Minibinder edits against an HPt domain-containing protein

The target was an HPt domain-containing protein from a Rhodospirillaceae bacterium.

Target sequence: MWSSGRLEMDKITMANDPQDLSQKLAHLQAKYIAQFESRFDNITAALELLQGQNSLEDKAEGLKTLEYLTHKLAGSGATYGFPEITLAAKKIERACLQIKKTGQTLSTKDYDQLVLLVQDLAEAKPEN

Starting binder sequence: DDDEELLELLEELVRLYKSKGKVPREIIYKFAAMLRSGRFSDDFYRRRRRLEAEFDYLEEKEQ

Computed backbone of the complex, before any changes:
């Protein structure tokens, strides 16, 4: 049972059977989900900058930040087994880019669209 | 780098298959799907292409 005191040291770097591979994958996925929660808090903060009473400068910053954060999130979701996160994040990113192209003043309709898309992103996270 | 950790994990599966001749097909298919849906830096292009070929072979063998 006990000739190998090295197993604990090596679990992070090498797998010895298929179940170890599944455990290492689950660890990477959990790291991704923990990062998602932090990034989503920042996405929500960026969305708050877009509210109508805020300055044009704050709204421009919020739109830029929202585009950036959703771009990063979209780029990695599917890779770690969360394609719904990637799809939802891409929709937000595309909406930000379209708003930037069509005008500098964020309309009420544009804001309402982004709110709905951010709600869709919140629902894309798996419960586990 | 989380992308590199994932690629290393995929490479570990391939090595495990080559050494033991058997990995449950559920694990092979799950890892292959992650490889195909993944968006990896261009720095990993050759490793990714190599893995794609290995997983195509593994999936066919485990059909």
């Amino acid at each position: 049972m006990w000739s190998s005191g090295r197993l604990e040291m090596d679990k992070i770097t090498m797998a010895n059977d298929p179940q170890d591979l599944s455990q290492k994958l689950a660890h990477l996925q959990a790291k991704y989900i923990a990062q998602f929660e932090s990034r989503f808090d920042n996405i929500t903060a960026a969305l708050e900058l877009l509210q109508g009473q805020n300055s044009l400068e704050d709204k421009a910053e919020g739109l830029k930040t929202l585009e950036y954060l959703t771009h990063k999130l979209a780029g990695s979701g599917a890779t770690y087994g969360f394609p719904e996160i990637t799809l939802a994040a891409k929709k937000i990113e595309r909406a930000c880019l379209q708003i930037k192209k069509t005008g500098q003043t964020l309309s009420t309709k544009d804001y309402d669209q982004l709110v709905l898309l951010v709600q869709d992103l919140a629902e894309a996270k798996p419960e586990n | 780098d989380d992308d590199e950790e994932l690629l290393e994990l995929l490479e570990e599966l391939v090595r495990l298959y080559k050494s033991k001749g058997k990995v449950p097909r559920e694990i092979i298919y799950k890892f292959a799907a992650m490889l195909r849906s993944g968006r990896f830096s261009d720095d990993f292009y050759r490793r990714r292409r190599r893995l794609e070929a290995e997983f195509d072979y593994l999936e066919e063998k485990e059909q």

All structures and outcomes here were computed, with no binding measurements behind them.

The first candidate put aspartate in place of Leu6 and arginine in place of Glu12, both in the binder's first helix. Leu6 had grazed target Leu28 and Thr79, while Glu12 had lain against target Met14, hydrogen-bonded to the Ala15 backbone and formed a salt bridge with Lys24. The pair was predicted to be damaging. No reliable pose emerged; a charge near target Leu28 or repulsion from Lys24 could have been responsible.

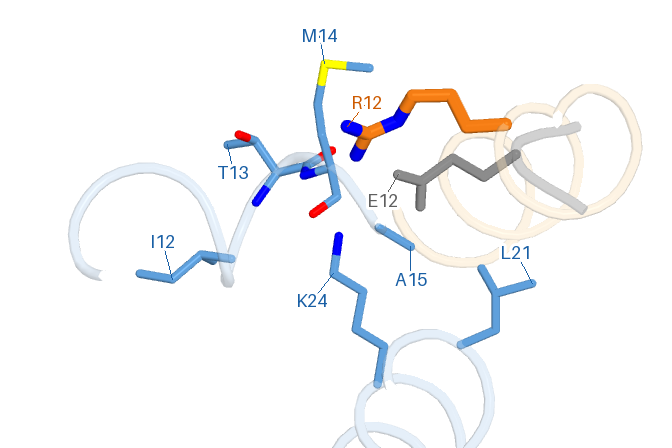
Arginine (orange) in place of Glu12 (gray), overlaid on the earlier pose, with target residues including Met14, Ala15 and Lys24 in blue. Only one of the repeated predictions is pictured each time, with dashes for its possible hydrogen bonds; the text goes by what most predictions agree on, which may be fewer bonds.

Again from the starting design, methionine went in place of Leu6, which had skimmed target Leu28 and Thr79, and phenylalanine in place of Leu13, which had rested on target Leu21. This was a poorer predicted binder. Its placement was uncertain, and either larger side chain may have fitted badly.

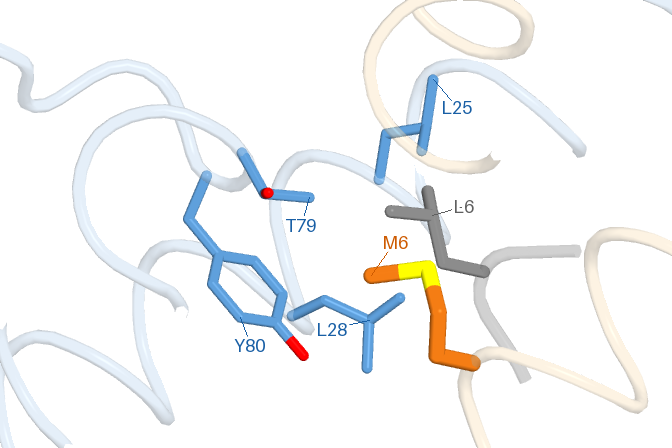
Methionine in place of Leu6, near target Leu28, Thr79 and Tyr80.

Next came phenylalanine in place of Glu12, the partner of target Lys24, and lysine in place of Arg39, a loop residue that had touched target Gly75 and made a backbone hydrogen bond with Thr79. The calculation disfavored the candidate and could not place it reliably. Losing the salt bridge was one possible cause, though the two edits were not separated.

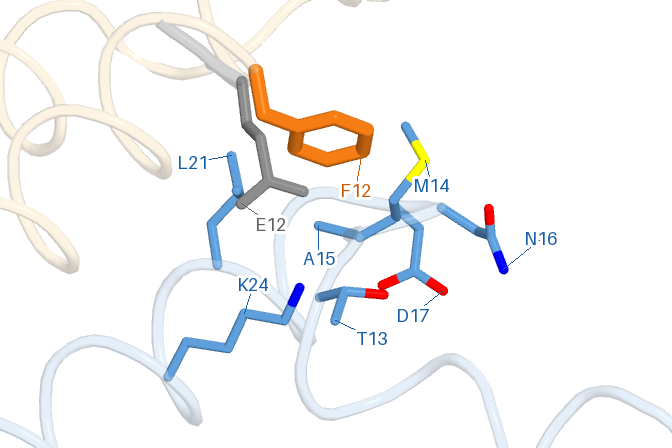
Phenylalanine in place of Glu12, overlaid on the earlier pose near target Met14 and Lys24.

Tryptophan in place of Leu16 altered a first-helix residue that had lain against target Asp17 and Pro18. The result was expected to be a weaker binder. With no dependable pose, the contacts offered no explanation.

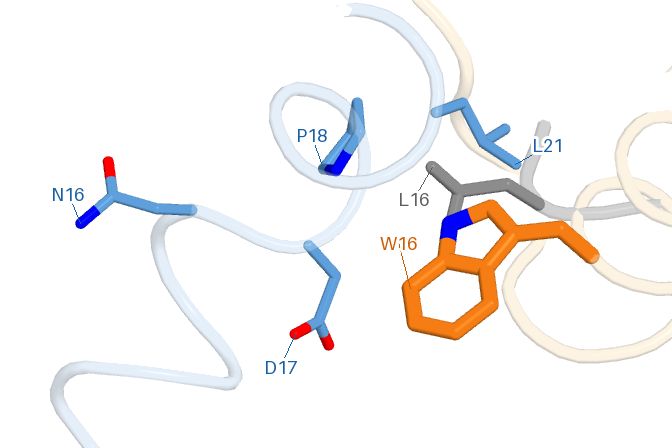
Tryptophan in place of Leu16, beside target Asp17 and Pro18.

Another candidate carried isoleucine in place of Leu9 and, in the second helix, leucine in place of Phe31. Both old residues had touched target Leu21 and Leu25, and Leu9 had also reached target Lys24. The pair was predicted to be advantageous and became the best design so far. Ile9 met target Lys24, Leu25 and Leu28, while Leu31 only brushed target Leu25. Binder Asp2 gained contact with target Leu28 and Lys31, and binder Asp3 hydrogen-bonded to target Tyr80, although binder Glu5 and Glu12 lost their salt bridges. Together the edits may have let the start of the first helix settle closer.

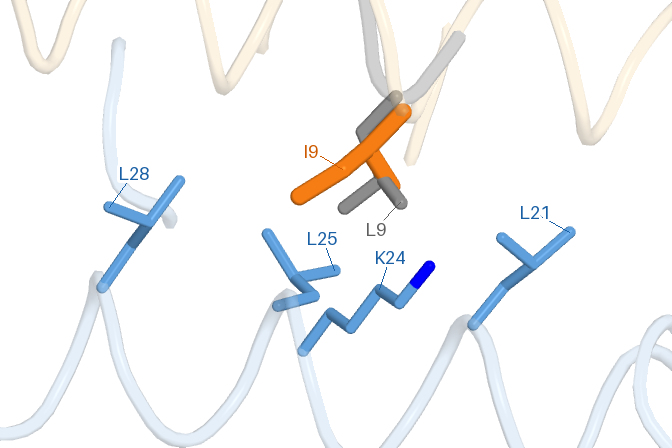
Isoleucine in place of Leu9, among target Leu21, Lys24, Leu25 and Leu28.

On that design, phenylalanine went in place of Glu5, which had leaned on target Leu28, and aspartate in place of Ser37, a second-helix residue just within reach of target Ala78 and Thr79. The candidate was a far poorer predicted binder. It had no trustworthy pose, leaving open whether the ring or the new charge mattered more.

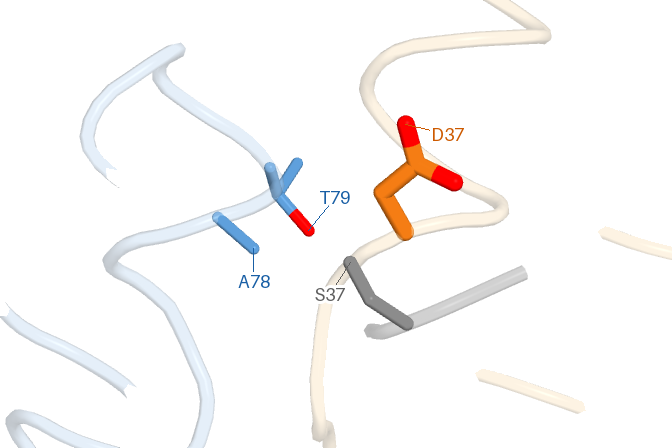
Aspartate in place of Ser37, beside target Ala78 and Thr79.

Methionine in place of Glu5 changed only that first-helix neighbor of target Leu28. The calculation disfavored it and settled on no clear pose. Glutamate may have suited this spot because its carbon stem could touch leucine while its charged tip stayed in water.

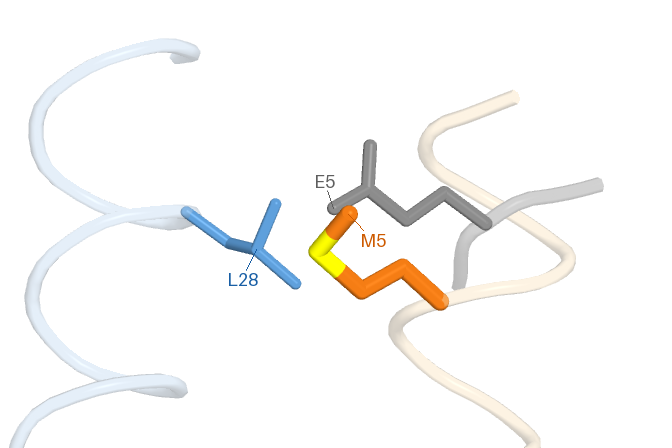
Methionine in place of Glu5, next to target Leu28.

Tryptophan was tried in place of Arg39, which by then hydrogen-bonded to target His71 and lay against Gly75. The edit was predicted to be severely damaging. No reliable complex resulted, perhaps because a rigid ring could not follow arginine's slender path along the target helix.

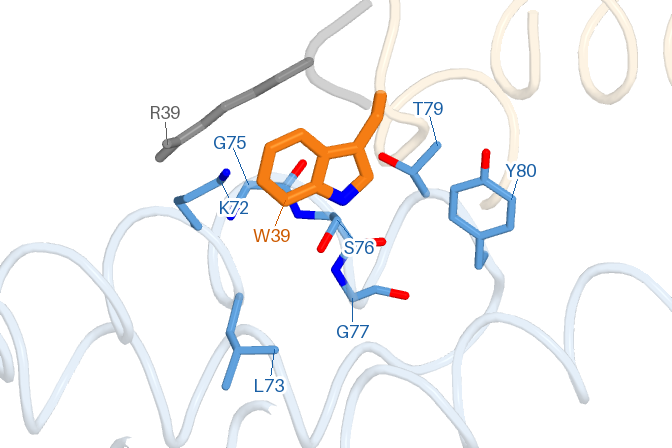
Tryptophan in place of Arg39, overlaid on the earlier pose near target Gly75 and Thr79.

Glutamate in place of Ser37 came with asparagine in place of Arg39. The serine had grazed target Ala78 and Thr79, and the arginine had reached target His71 and Gly75. This candidate was expected to be a weaker binder, and its pose was unresolved. Asparagine may have been too short, though the added acid could also have contributed.

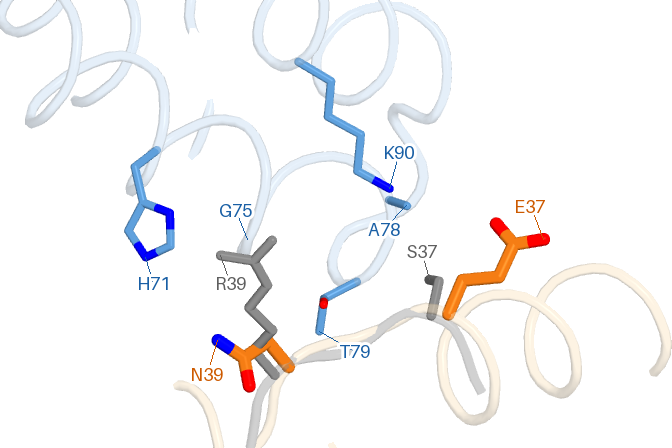
Glutamate in place of Ser37 and asparagine in place of Arg39, overlaid on the earlier pose near target His71, Gly75 and Thr79.

Tryptophan in place of Leu16 returned, now with leucine in place of Glu62 in the third helix. Leu16 had touched target Asp17 and Pro18, whereas Glu62 had no lasting contact. The calculation favored the pair, and both edits were carried forward. Trp16 lay on target Pro18 and hydrogen-bonded to the Asn16 backbone, a plausible use of its flat ring and NH group; Leu62 stayed off the interface. Since tryptophan alone had been disfavored in the starting design, the gain may have depended on binder Ile9 and Leu31, or on Leu62.

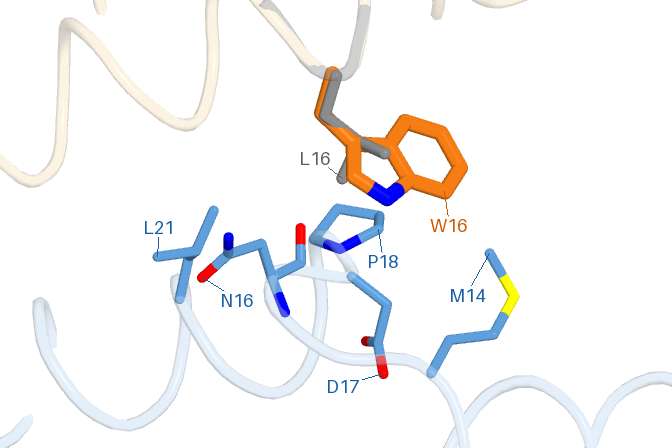
Tryptophan in place of Leu16, near target Asn16, Asp17 and Pro18.

The next candidate had tryptophan in place of Ile9, which had sat among target Lys24, Leu25 and Leu28, and tyrosine in place of Trp16, the partner of target Asn16 and Pro18. It was expected to be a much weaker binder. No convincing pose was found; crowding at the enclosed position 9 was plausible, but the tyrosine may have shared the blame.

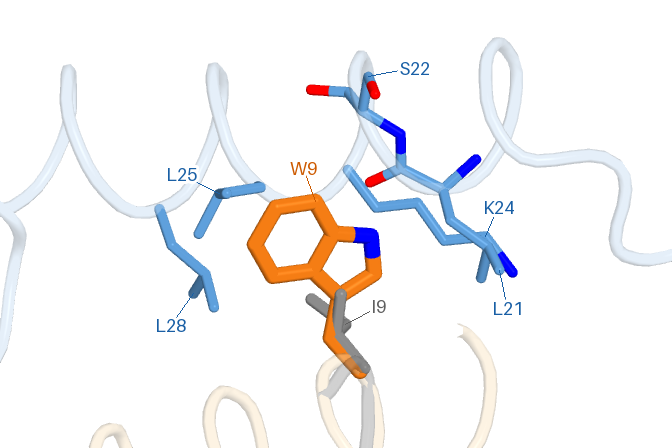
Tryptophan in place of Ile9, overlaid on the earlier pose among target Lys24, Leu25 and Leu28.

Phenylalanine went in place of both Asp2 and Leu6. Asp2 had touched target Leu28, formed a salt bridge with Lys31 and made a backbone hydrogen bond with Tyr80; Leu6 had met target Thr79 and Tyr80. The calculation strongly disfavored the pair. Both rings reached target Leu28 and Tyr80, and Phe2 also spread to target Tyr32 and Gln35, but the aspartate's polar bonds were gone. Broader hydrophobic contact apparently did not make up for them.

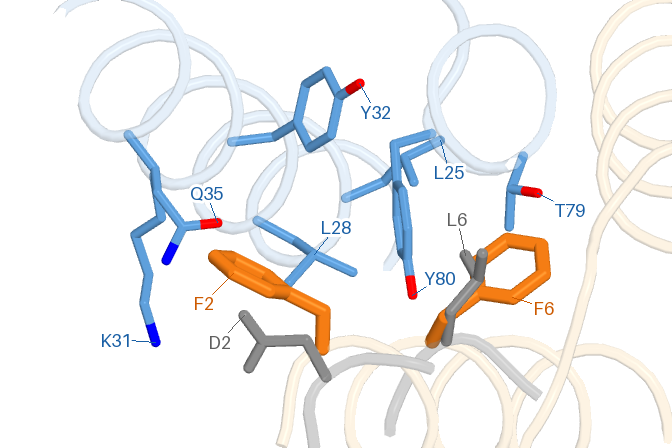
Phenylalanines in place of Asp2 and Leu6, near target Leu28, Lys31, Tyr32 and Tyr80.

Aspartate in place of Trp16 exchanged the ring that had covered target Pro18 and bonded to the Asn16 backbone. This made a far poorer predicted binder, with no settled pose. A short acid probably could neither cover the proline nor donate that hydrogen bond.

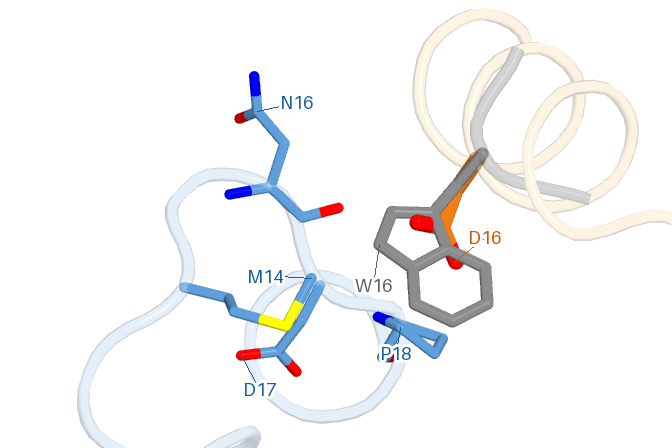
Aspartate in place of Trp16, overlaid on the earlier pose near target Asn16, Asp17 and Pro18.

Leucine went in place of Ile27, a second-helix residue that at this stage had no consistent target contact. The candidate was expected to be a much stronger binder and became the best design so far. Leu27 and binder Pro24 now met target Pro18, binder Ile9 reached target Leu21, and binder Lys30 reached target Leu25, while binder Leu6 left target Tyr80. Moving the side chain's branch point outward seemingly helped the second helix seat against the target.

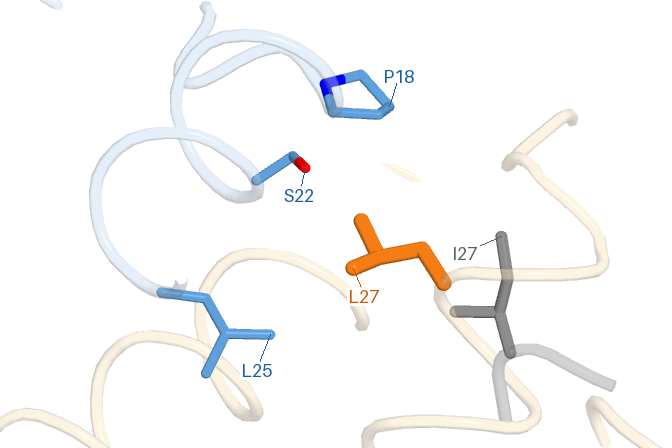
Leucine in place of Ile27, near target Pro18, Ser22 and Leu25.

Tyrosine in place of Trp16 was then combined with tryptophan in place of the loop residue Gly38. Trp16 had rested on target Asp17 and Pro18, and Gly38 had skimmed target Ala78 and Thr79. The pair was predicted to be highly damaging. Tyr16 kept only target Pro18, Trp38 met target Thr79, and binder Asp2 lost its hold on target Tyr80. Either the smaller ring or the bulkier loop may have shifted the binder.

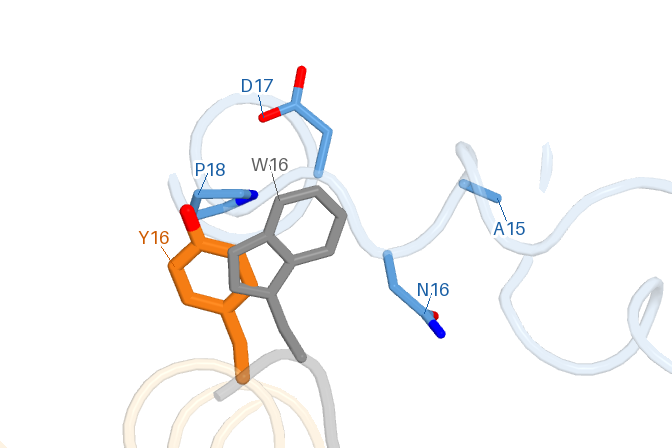
Tyrosine in place of Trp16, beside target Asp17 and Pro18.

Proline in place of Asp3 accompanied arginine in place of Lys22. Asp3 had hydrogen-bonded to target Tyr80 through backbone and side chain, while Lys22 sat in a loop off the interface. The result was a much poorer predicted binder. Pro3 touched target Thr79 instead, Arg22 found no steady partner, and binder Asp2 lost its salt bridge to target Lys31. Proline, lacking both a backbone NH and a polar side chain, was the likelier cause, though it was not tested alone.

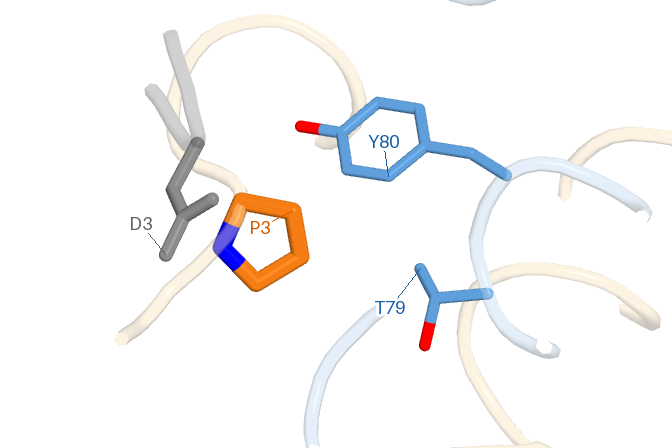
Proline in place of Asp3, beside target Thr79 and Tyr80.

Glutamate was put in place of Leu31, which had rested against target Leu25. The calculation disfavored it. Glu31 hardly reached that leucine, and binder Pro24 parted from target Pro18. A carboxylate was probably a poor match for this nonpolar patch.

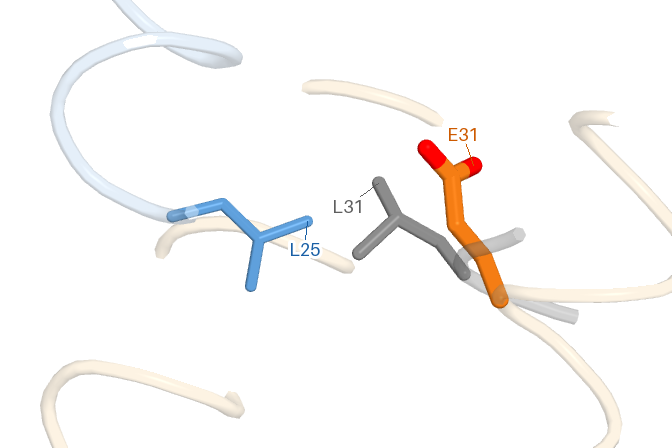
Glutamate in place of Leu31, next to target Leu25.

Glutamine in place of Lys30 changed a second-helix residue that had lain across target Leu25 and hydrogen-bonded to Gln29. The edit was predicted to be very damaging. Gln30 only brushed target Gln29, and binder Trp16 and Pro24 lost target Asp17 and Pro18, respectively. Lysine's longer carbon chain likely let it cover the leucine and still reach a polar partner.

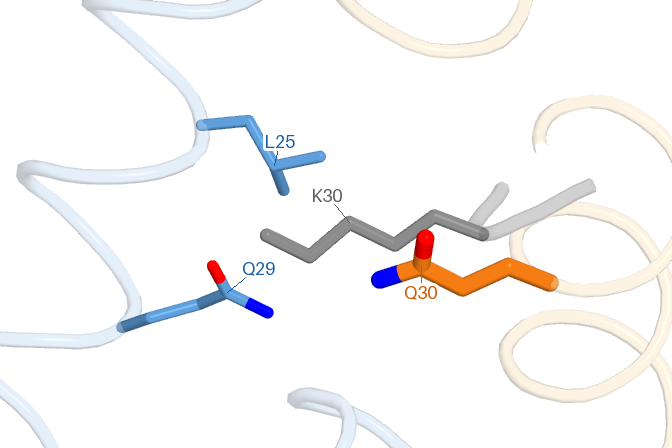
Glutamine in place of Lys30, near target Leu25 and Gln29.

The best design overall was the candidate that introduced Leu27, which also carried Ile9, Trp16, Leu31 and Leu62. It was a far better predicted binder than the start, with a confidently modelled interface.

Final binder sequence: DDDEELLEILEELVRWYKSKGKVPRELIYKLAAMLRSGRFSDDFYRRRRRLEAEFDYLEEKLQ

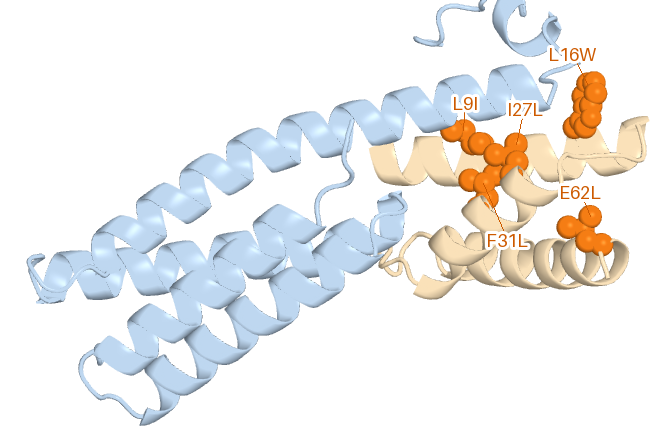
The final complex, with the target pale blue, the binder pale orange and side chains that differ from the start as orange spheres.

Against this target, the predictions favored medium-sized aliphatic side chains at binder positions 6, 9, 13, 27 and 31, which together with Met34 covered the strip formed by target Pro18, Leu21, Leu25 and Leu28. Shape mattered, with leucine over isoleucine at 27 the clearest single gain. Tryptophan at 16 suited target Pro18, though it was favored only alongside other edits.

Around that core, the predictions favored keeping polar partners: binder Asp2 and Asp3 for target Lys31 and Tyr80, binder Lys30 for target Leu25 and Gln29, and binder Arg39 for target Gly75 and Thr79. They argued against acids at binder positions 16 and 31, methionine at 5, a shorter side chain at 30 and tryptophan at 39. Large rings at 2, 5, 6, 9, 12, 13 and 38 and proline at 3 were also disfavored, although that evidence came only from paired edits.